Designing a minibinder for a bacterial PadR family transcriptional regulator

The target is a bacterial PadR family transcriptional regulator with this sequence: MLEVHMPADALPKLTPEQAEMLVLSVLAEGPSYGYAISKSVAARSGGMFSMGPAKLYPMLARLEKQGLISPSWEVVRAEGAGEGSTGRRRKWYTLSDRGRHRLGQHVAAHRRFTSLIDSFIAPREGLPA

The starting binder has this sequence: MPELSDDELEARVDELLARAERGDPSVVRELSRLFDRQLDTEERWDRPIEAYAIVLERFGAEA

All structures and binding effects described here are predictions, not measurements.

What does leucine in place of the binder's Tyr52 do? In the starting design, our first template, this tyrosine rests against the target's Tyr57 and Pro58. The new design scores below the template. The model cannot place it reliably, perhaps because leucine lacks the broad ring that suits those two cyclic side chains.

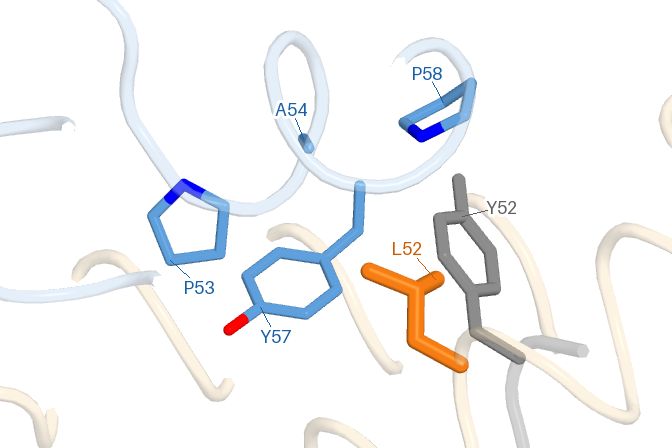
Leucine (orange) in place of Tyr52 (gray), with target residues Pro53, Ala54, Tyr57 and Pro58 (blue). Here and below, any dashes link polar atoms that lie close in one sampled model; the discussion ignores those that don't recur across predictions.

How does tyrosine in place of Asp6 fare? This residue, in the binder's first helix, has no consistent contact with the target. Computed binding goes down and the binder's position becomes uncertain, which the contacts do not explain.

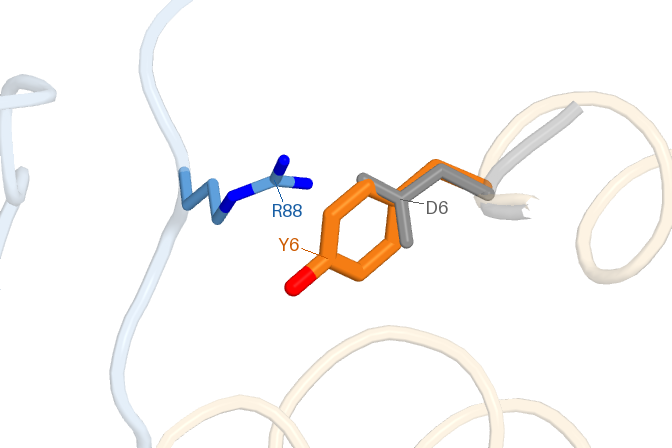
Tyrosine in place of Asp6, overlaid on the template's pose, with target Arg88.

What about aspartate in place of Glu42 and tyrosine in place of Glu43, both in the binder's third helix? Glu42 lies against target Tyr35, hydrogen-bonds to Tyr33 and forms a salt bridge with Arg90, while Glu43 touches target Arg88. The pair is predicted to diminish binding, and no dependable complex emerges. Aspartate keeps the charge but may lack the reach, though either replacement could be responsible.

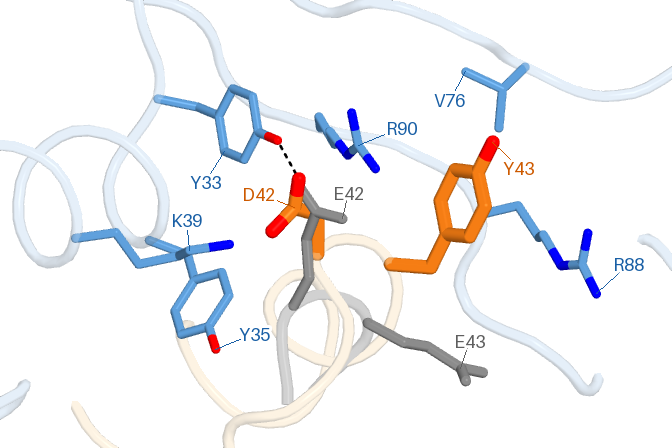
Aspartate and tyrosine in place of Glu42 and Glu43, with target residues including Tyr33, Tyr35, Arg88 and Arg90.

What follows from lysine in place of Asp46? This third-helix aspartate forms a salt bridge with target Arg90. By the model, the design is less likely to bind, and its placement is unclear. Reversing the charge probably turns attraction to the arginine into repulsion.

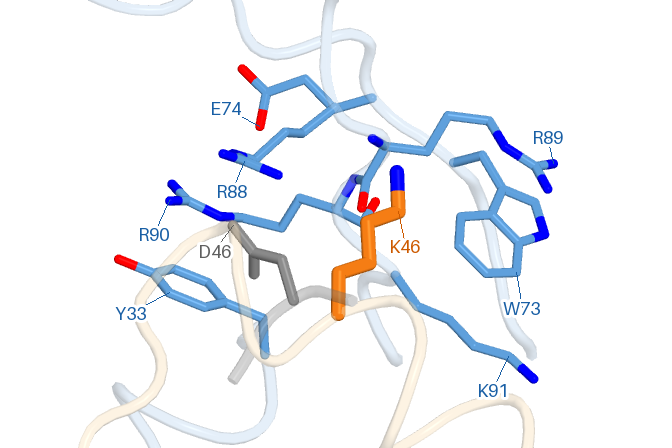
Lysine in place of Asp46, overlaid on the template's pose, with target residues including Arg88, Arg89, Arg90 and Lys91.

How do methionine in place of Trp45 and valine in place of Ile49 compare? Trp45 spreads across target Gly34, Tyr35, Ser38, Gly52, Pro53, Leu56 and Tyr57, with a backbone hydrogen bond to the last. Ile49, one turn along, meets target Tyr57 and Lys91. The design scores below the template and has no clear docking position. Both side chains shrink and may leave hydrophobic surface uncovered, but their effects cannot be separated.

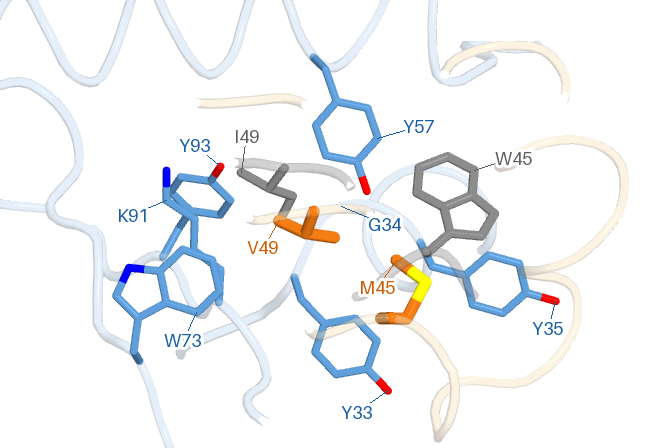
Methionine and valine in place of Trp45 and Ile49, with target residues including Gly34, Tyr35, Tyr57 and Lys91.

What happens with lysine in place of Arg47 and histidine in place of Tyr52? Arg47 has no regular target partner, while Tyr52 leans on target Tyr57 and Pro58. Computed binding goes down, leaving the arrangement in doubt. Histidine, like leucine, may cover this patch less well than tyrosine, although the lysine could also matter.

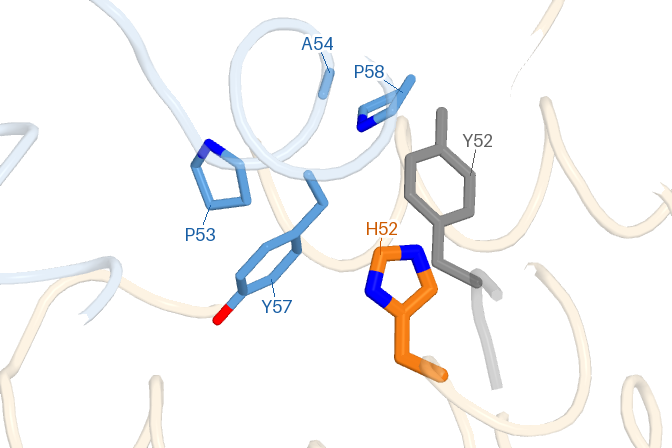
Histidine in place of Tyr52, with target Pro53, Ala54, Tyr57 and Pro58.

What does isoleucine in place of Glu62 do? The glutamate sits in the binder's tail and makes no lasting target contact. This design scores above the template and takes over that role. Ile62 settles against target Pro58, whose nonpolar ring probably suits a hydrocarbon side chain better than a charged one.

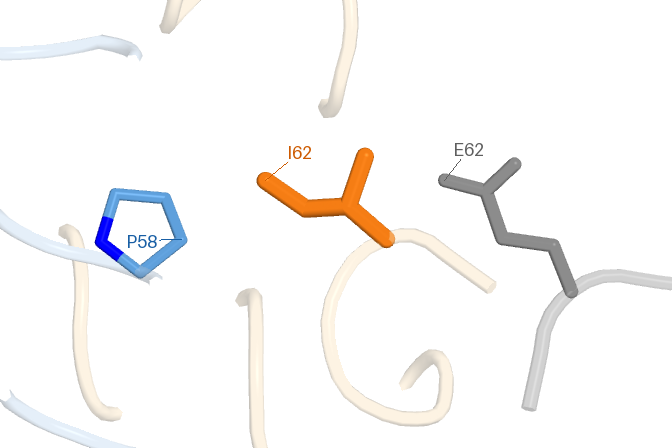
Isoleucine in place of Glu62, with the earlier binder overlaid on the new pose and target Pro58 shown.

How does proline in place of Glu42 fare? The glutamate still engages target Tyr33, Tyr35 and Arg90. Computed binding goes down sharply, and the model cannot settle on a complex. Proline can supply neither the side-chain hydrogen bond nor the salt bridge, a likely reason for the loss.

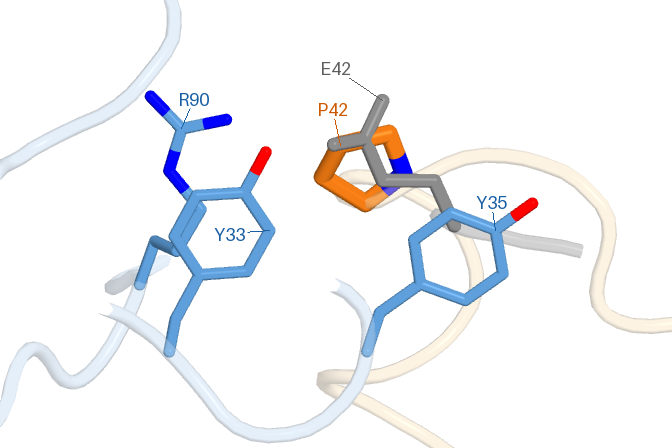
Proline in place of Glu42, with target Tyr33, Tyr35 and Arg90.

What about leucine in place of Phe35? In the template, this second-helix residue only grazes target Pro53. The replacement is predicted to diminish binding, with uncertain docking. So light a contact hardly explains the result, though the ring may also support the binder's own fold.

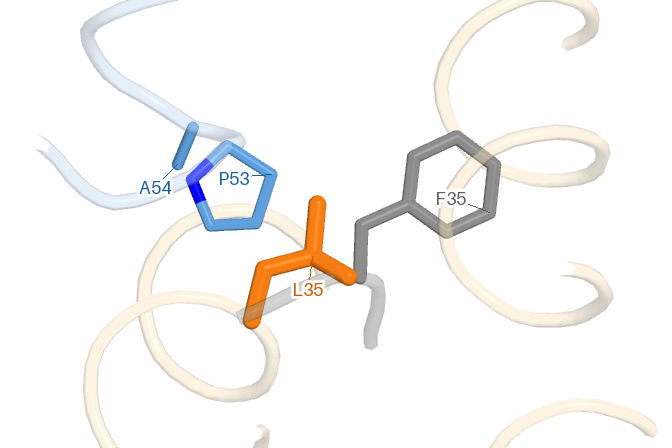
Leucine in place of Phe35, with target Pro53 and Ala54.

What comes of valine in place of Phe35 and tyrosine in place of Glu50? Phe35 brushes target Pro53, and Glu50, in the third helix, forms a salt bridge with target Arg89. The design scores far below the template and cannot be positioned reliably. Losing the phenylalanine ring, the charge pair or both may account for this.

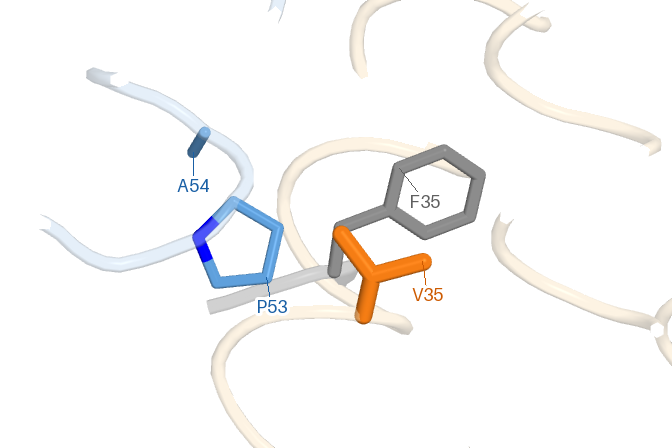
Valine in place of Phe35, with target Pro53 and Ala54.

What if proline in place of Glu42 comes with glycine in place of Ala53? Glu42 meets target Tyr33, Tyr35 and Arg90, whereas the binder's Ala53 has no stable target contact. By the model, this design is far less likely to bind, and its pose is unresolved. Proline alone already causes a large drop, so the glycine's effect is unknown.

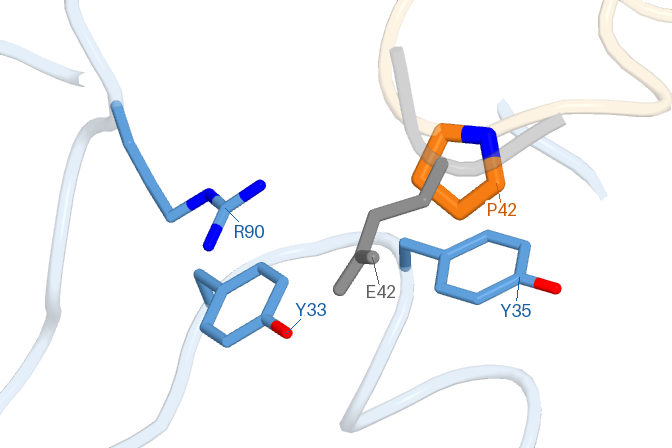
Proline in place of Glu42, overlaid on the template's pose, with target Tyr33, Tyr35 and Arg90.

How do glycine in place of Ser32 and glutamine in place of Ala63 fare? Ser32, in the second helix, lightly touches target Ala54, and Ala63 ends the binder without a steady partner. Computed binding goes up, and both replacements join the template. Gly32 keeps the faint contact and Gln63 adds none, so the contacts leave the gain unexplained.

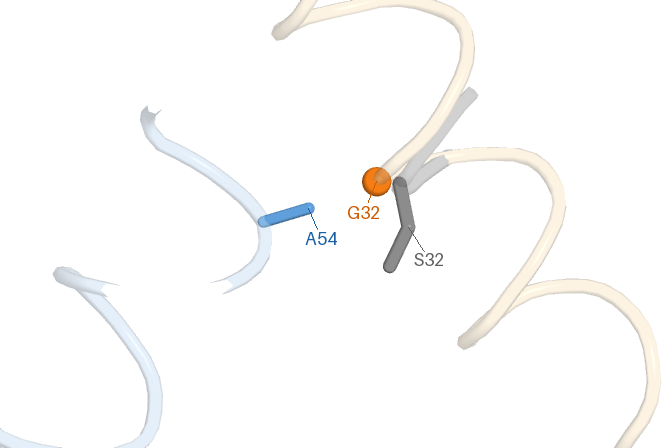
Glycine in place of Ser32, with target Ala54.

What about alanine in place of Arg37 and valine in place of Ala61? Neither binder residue, in the second helix and tail respectively, consistently touches the target. The design scores far above the template and replaces it. Ala37 still has no partner, Val61 just reaches target Arg62, and the binder's Ile62 regains a contact with target Pro58 that had lapsed in the preceding template. A better-seated tail could help, as could less positive charge near an arginine-rich site, but neither replacement is tested alone.

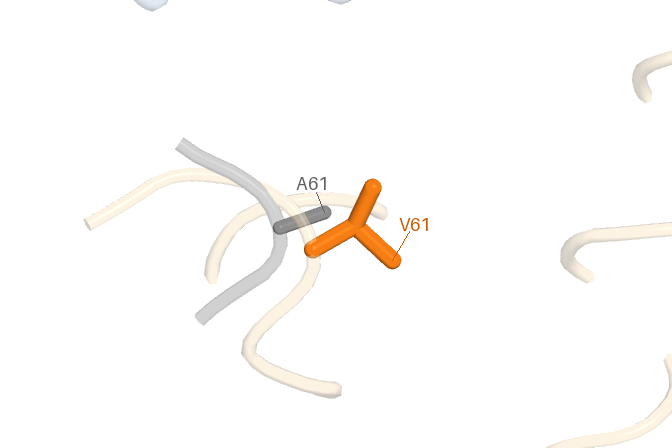
Valine in place of the binder's Ala61, with no target residue near enough to draw.

What happens with glutamine in place of Asp36 and glutamate in place of Tyr52? Asp36, in the second helix, touches target Ala54 and hydrogen-bonds to its backbone, while Tyr52 lies against target Tyr57. The pair is predicted to diminish binding greatly, and no trustworthy pose results. Glutamine may disturb the hydrogen bond, and glutamate brings charge where an aromatic ring seems preferred.

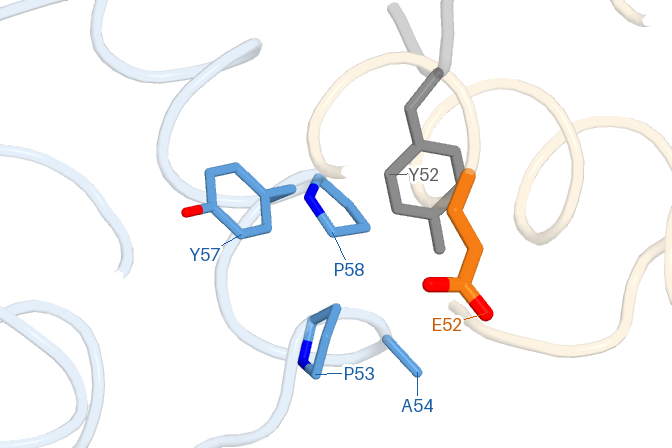
Glutamate in place of Tyr52, with target Pro53, Ala54, Tyr57 and Pro58.

How do isoleucine in place of Phe35 and glycine in place of Glu43 compare? Phe35 now rests on target Pro53, and Glu43 on target Arg88. Computed binding goes down steeply, with the placement in doubt. Isoleucine may be a poor substitute for the flat ring, and glycine may loosen the third helix; either could contribute.

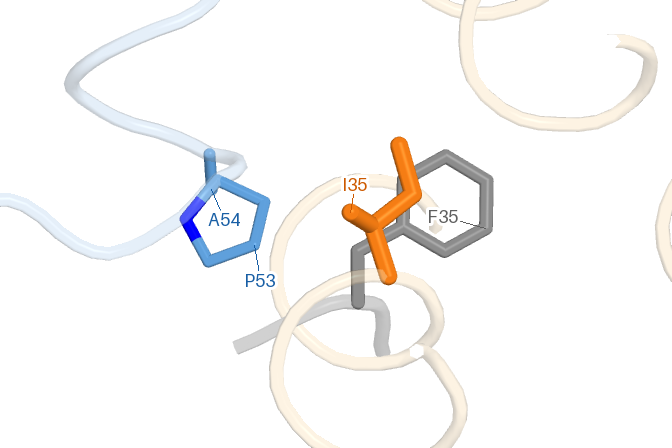
Isoleucine in place of Phe35, with target Pro53 and Ala54.

What do glutamate in place of Asp46 and methionine in place of the binder's Leu56 do? Asp46 now forms salt bridges with target Arg88 and Arg90, and the leucine touches target Pro58. The design scores far below the template and lacks a dependable pose. Charge and hydrophobic character are preserved, suggesting that length or shape matters at one or both positions.

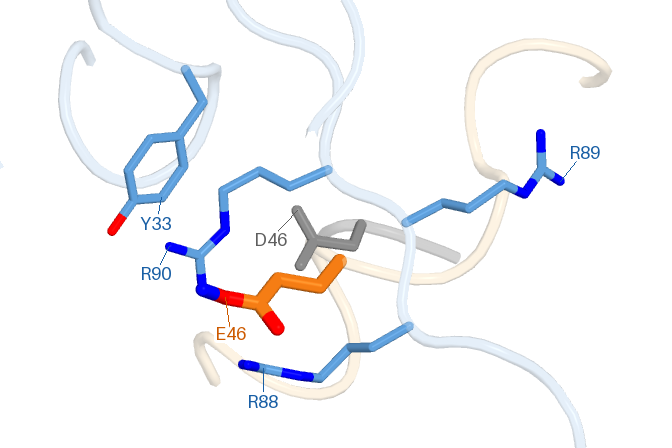
Glutamate in place of Asp46, with target Tyr33, Arg88, Arg89 and Arg90.

What follows from leucine in place of Gly32 and isoleucine in place of Thr41? Gly32 skims target Ala54, and Thr41, in the loop before the third helix, skims target Tyr35. The model finds this design far less likely to bind and cannot dock it with confidence. Leucine may crowd the target, or losing threonine may unsettle the start of the helix.

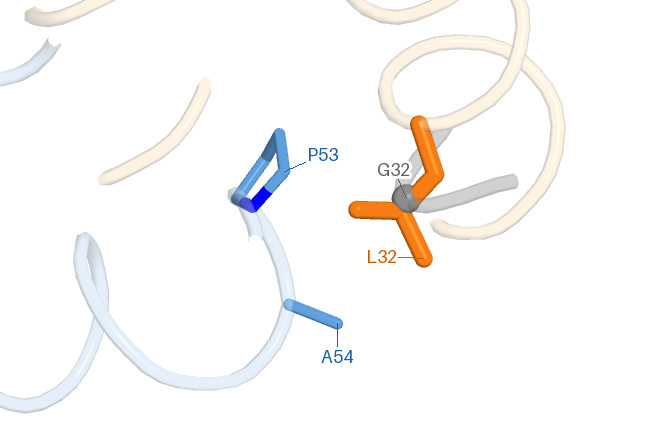
Leucine in place of Gly32, with target Pro53 and Ala54.

What about valine in place of Glu42 and leucine in place of Ile49? Glu42 holds target Tyr33, Tyr35 and Arg90, while Ile49 sits against target Tyr57 and Lys91. Computed binding goes far down, and the complex is poorly defined. Valine's inability to make glutamate's polar contacts is a plausible cause, although leucine's different branching may contribute.

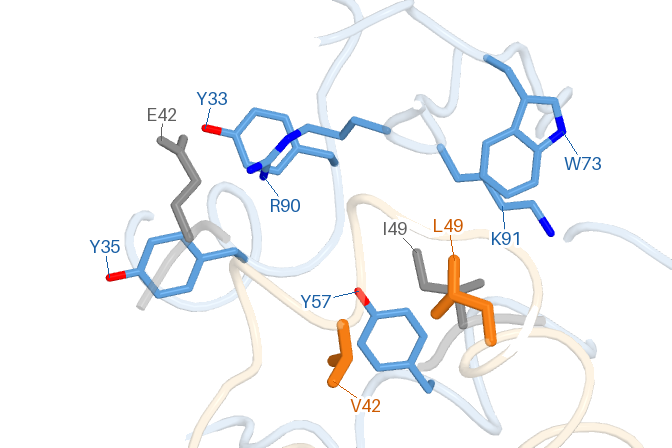
Valine and leucine in place of Glu42 and Ile49, with target residues including Tyr33, Tyr35, Tyr57, Arg90 and Lys91.

The best design overall carries Gly32, Ala37, Val61, Ile62 and Gln63, and scores far above the starting binder. Its sequence is: MPELSDDELEARVDELLARAERGDPSVVRELGRLFDAQLDTEERWDRPIEAYAIVLERFGVIQ

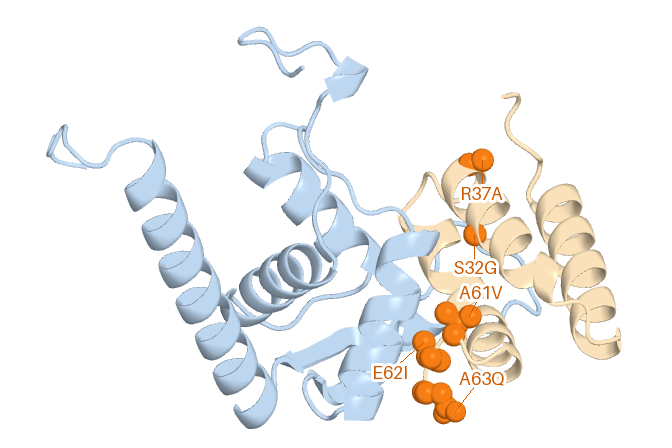
The final complex, with the target pale blue, the binder pale orange and side chains that differ from the start as orange spheres.

The predictions favor a binder whose third helix presents acidic side chains to the target's basic ones: Glu42 to Arg90, Asp46 to Arg88 and Arg90, Glu50 to Arg89 and, in the final complex, Glu57 to Lys65. Alongside them they favor large aromatic and hydrophobic residues, with Trp45 spanning the surface around target Tyr35 and Pro53, Ile49 and Tyr52 against target Tyr57, and Leu56 against target Pro58. The binder's Phe35 and Leu39 cover target Pro53, while its Asp36 hydrogen-bonds to the backbone of target Ala54.

The predicted gains come from outside this core. A hydrophobic Ile62, which finally touches target Pro58 and Ala61, helps on its own, whereas the other retained replacements are supported only as pairs. The predictions argue against a positive charge at binder position 46, proline at 42, and trading the rings at 35 and 52 for leucine. Even conservative replacements in the core call for caution, since every design that alters it scores below its template.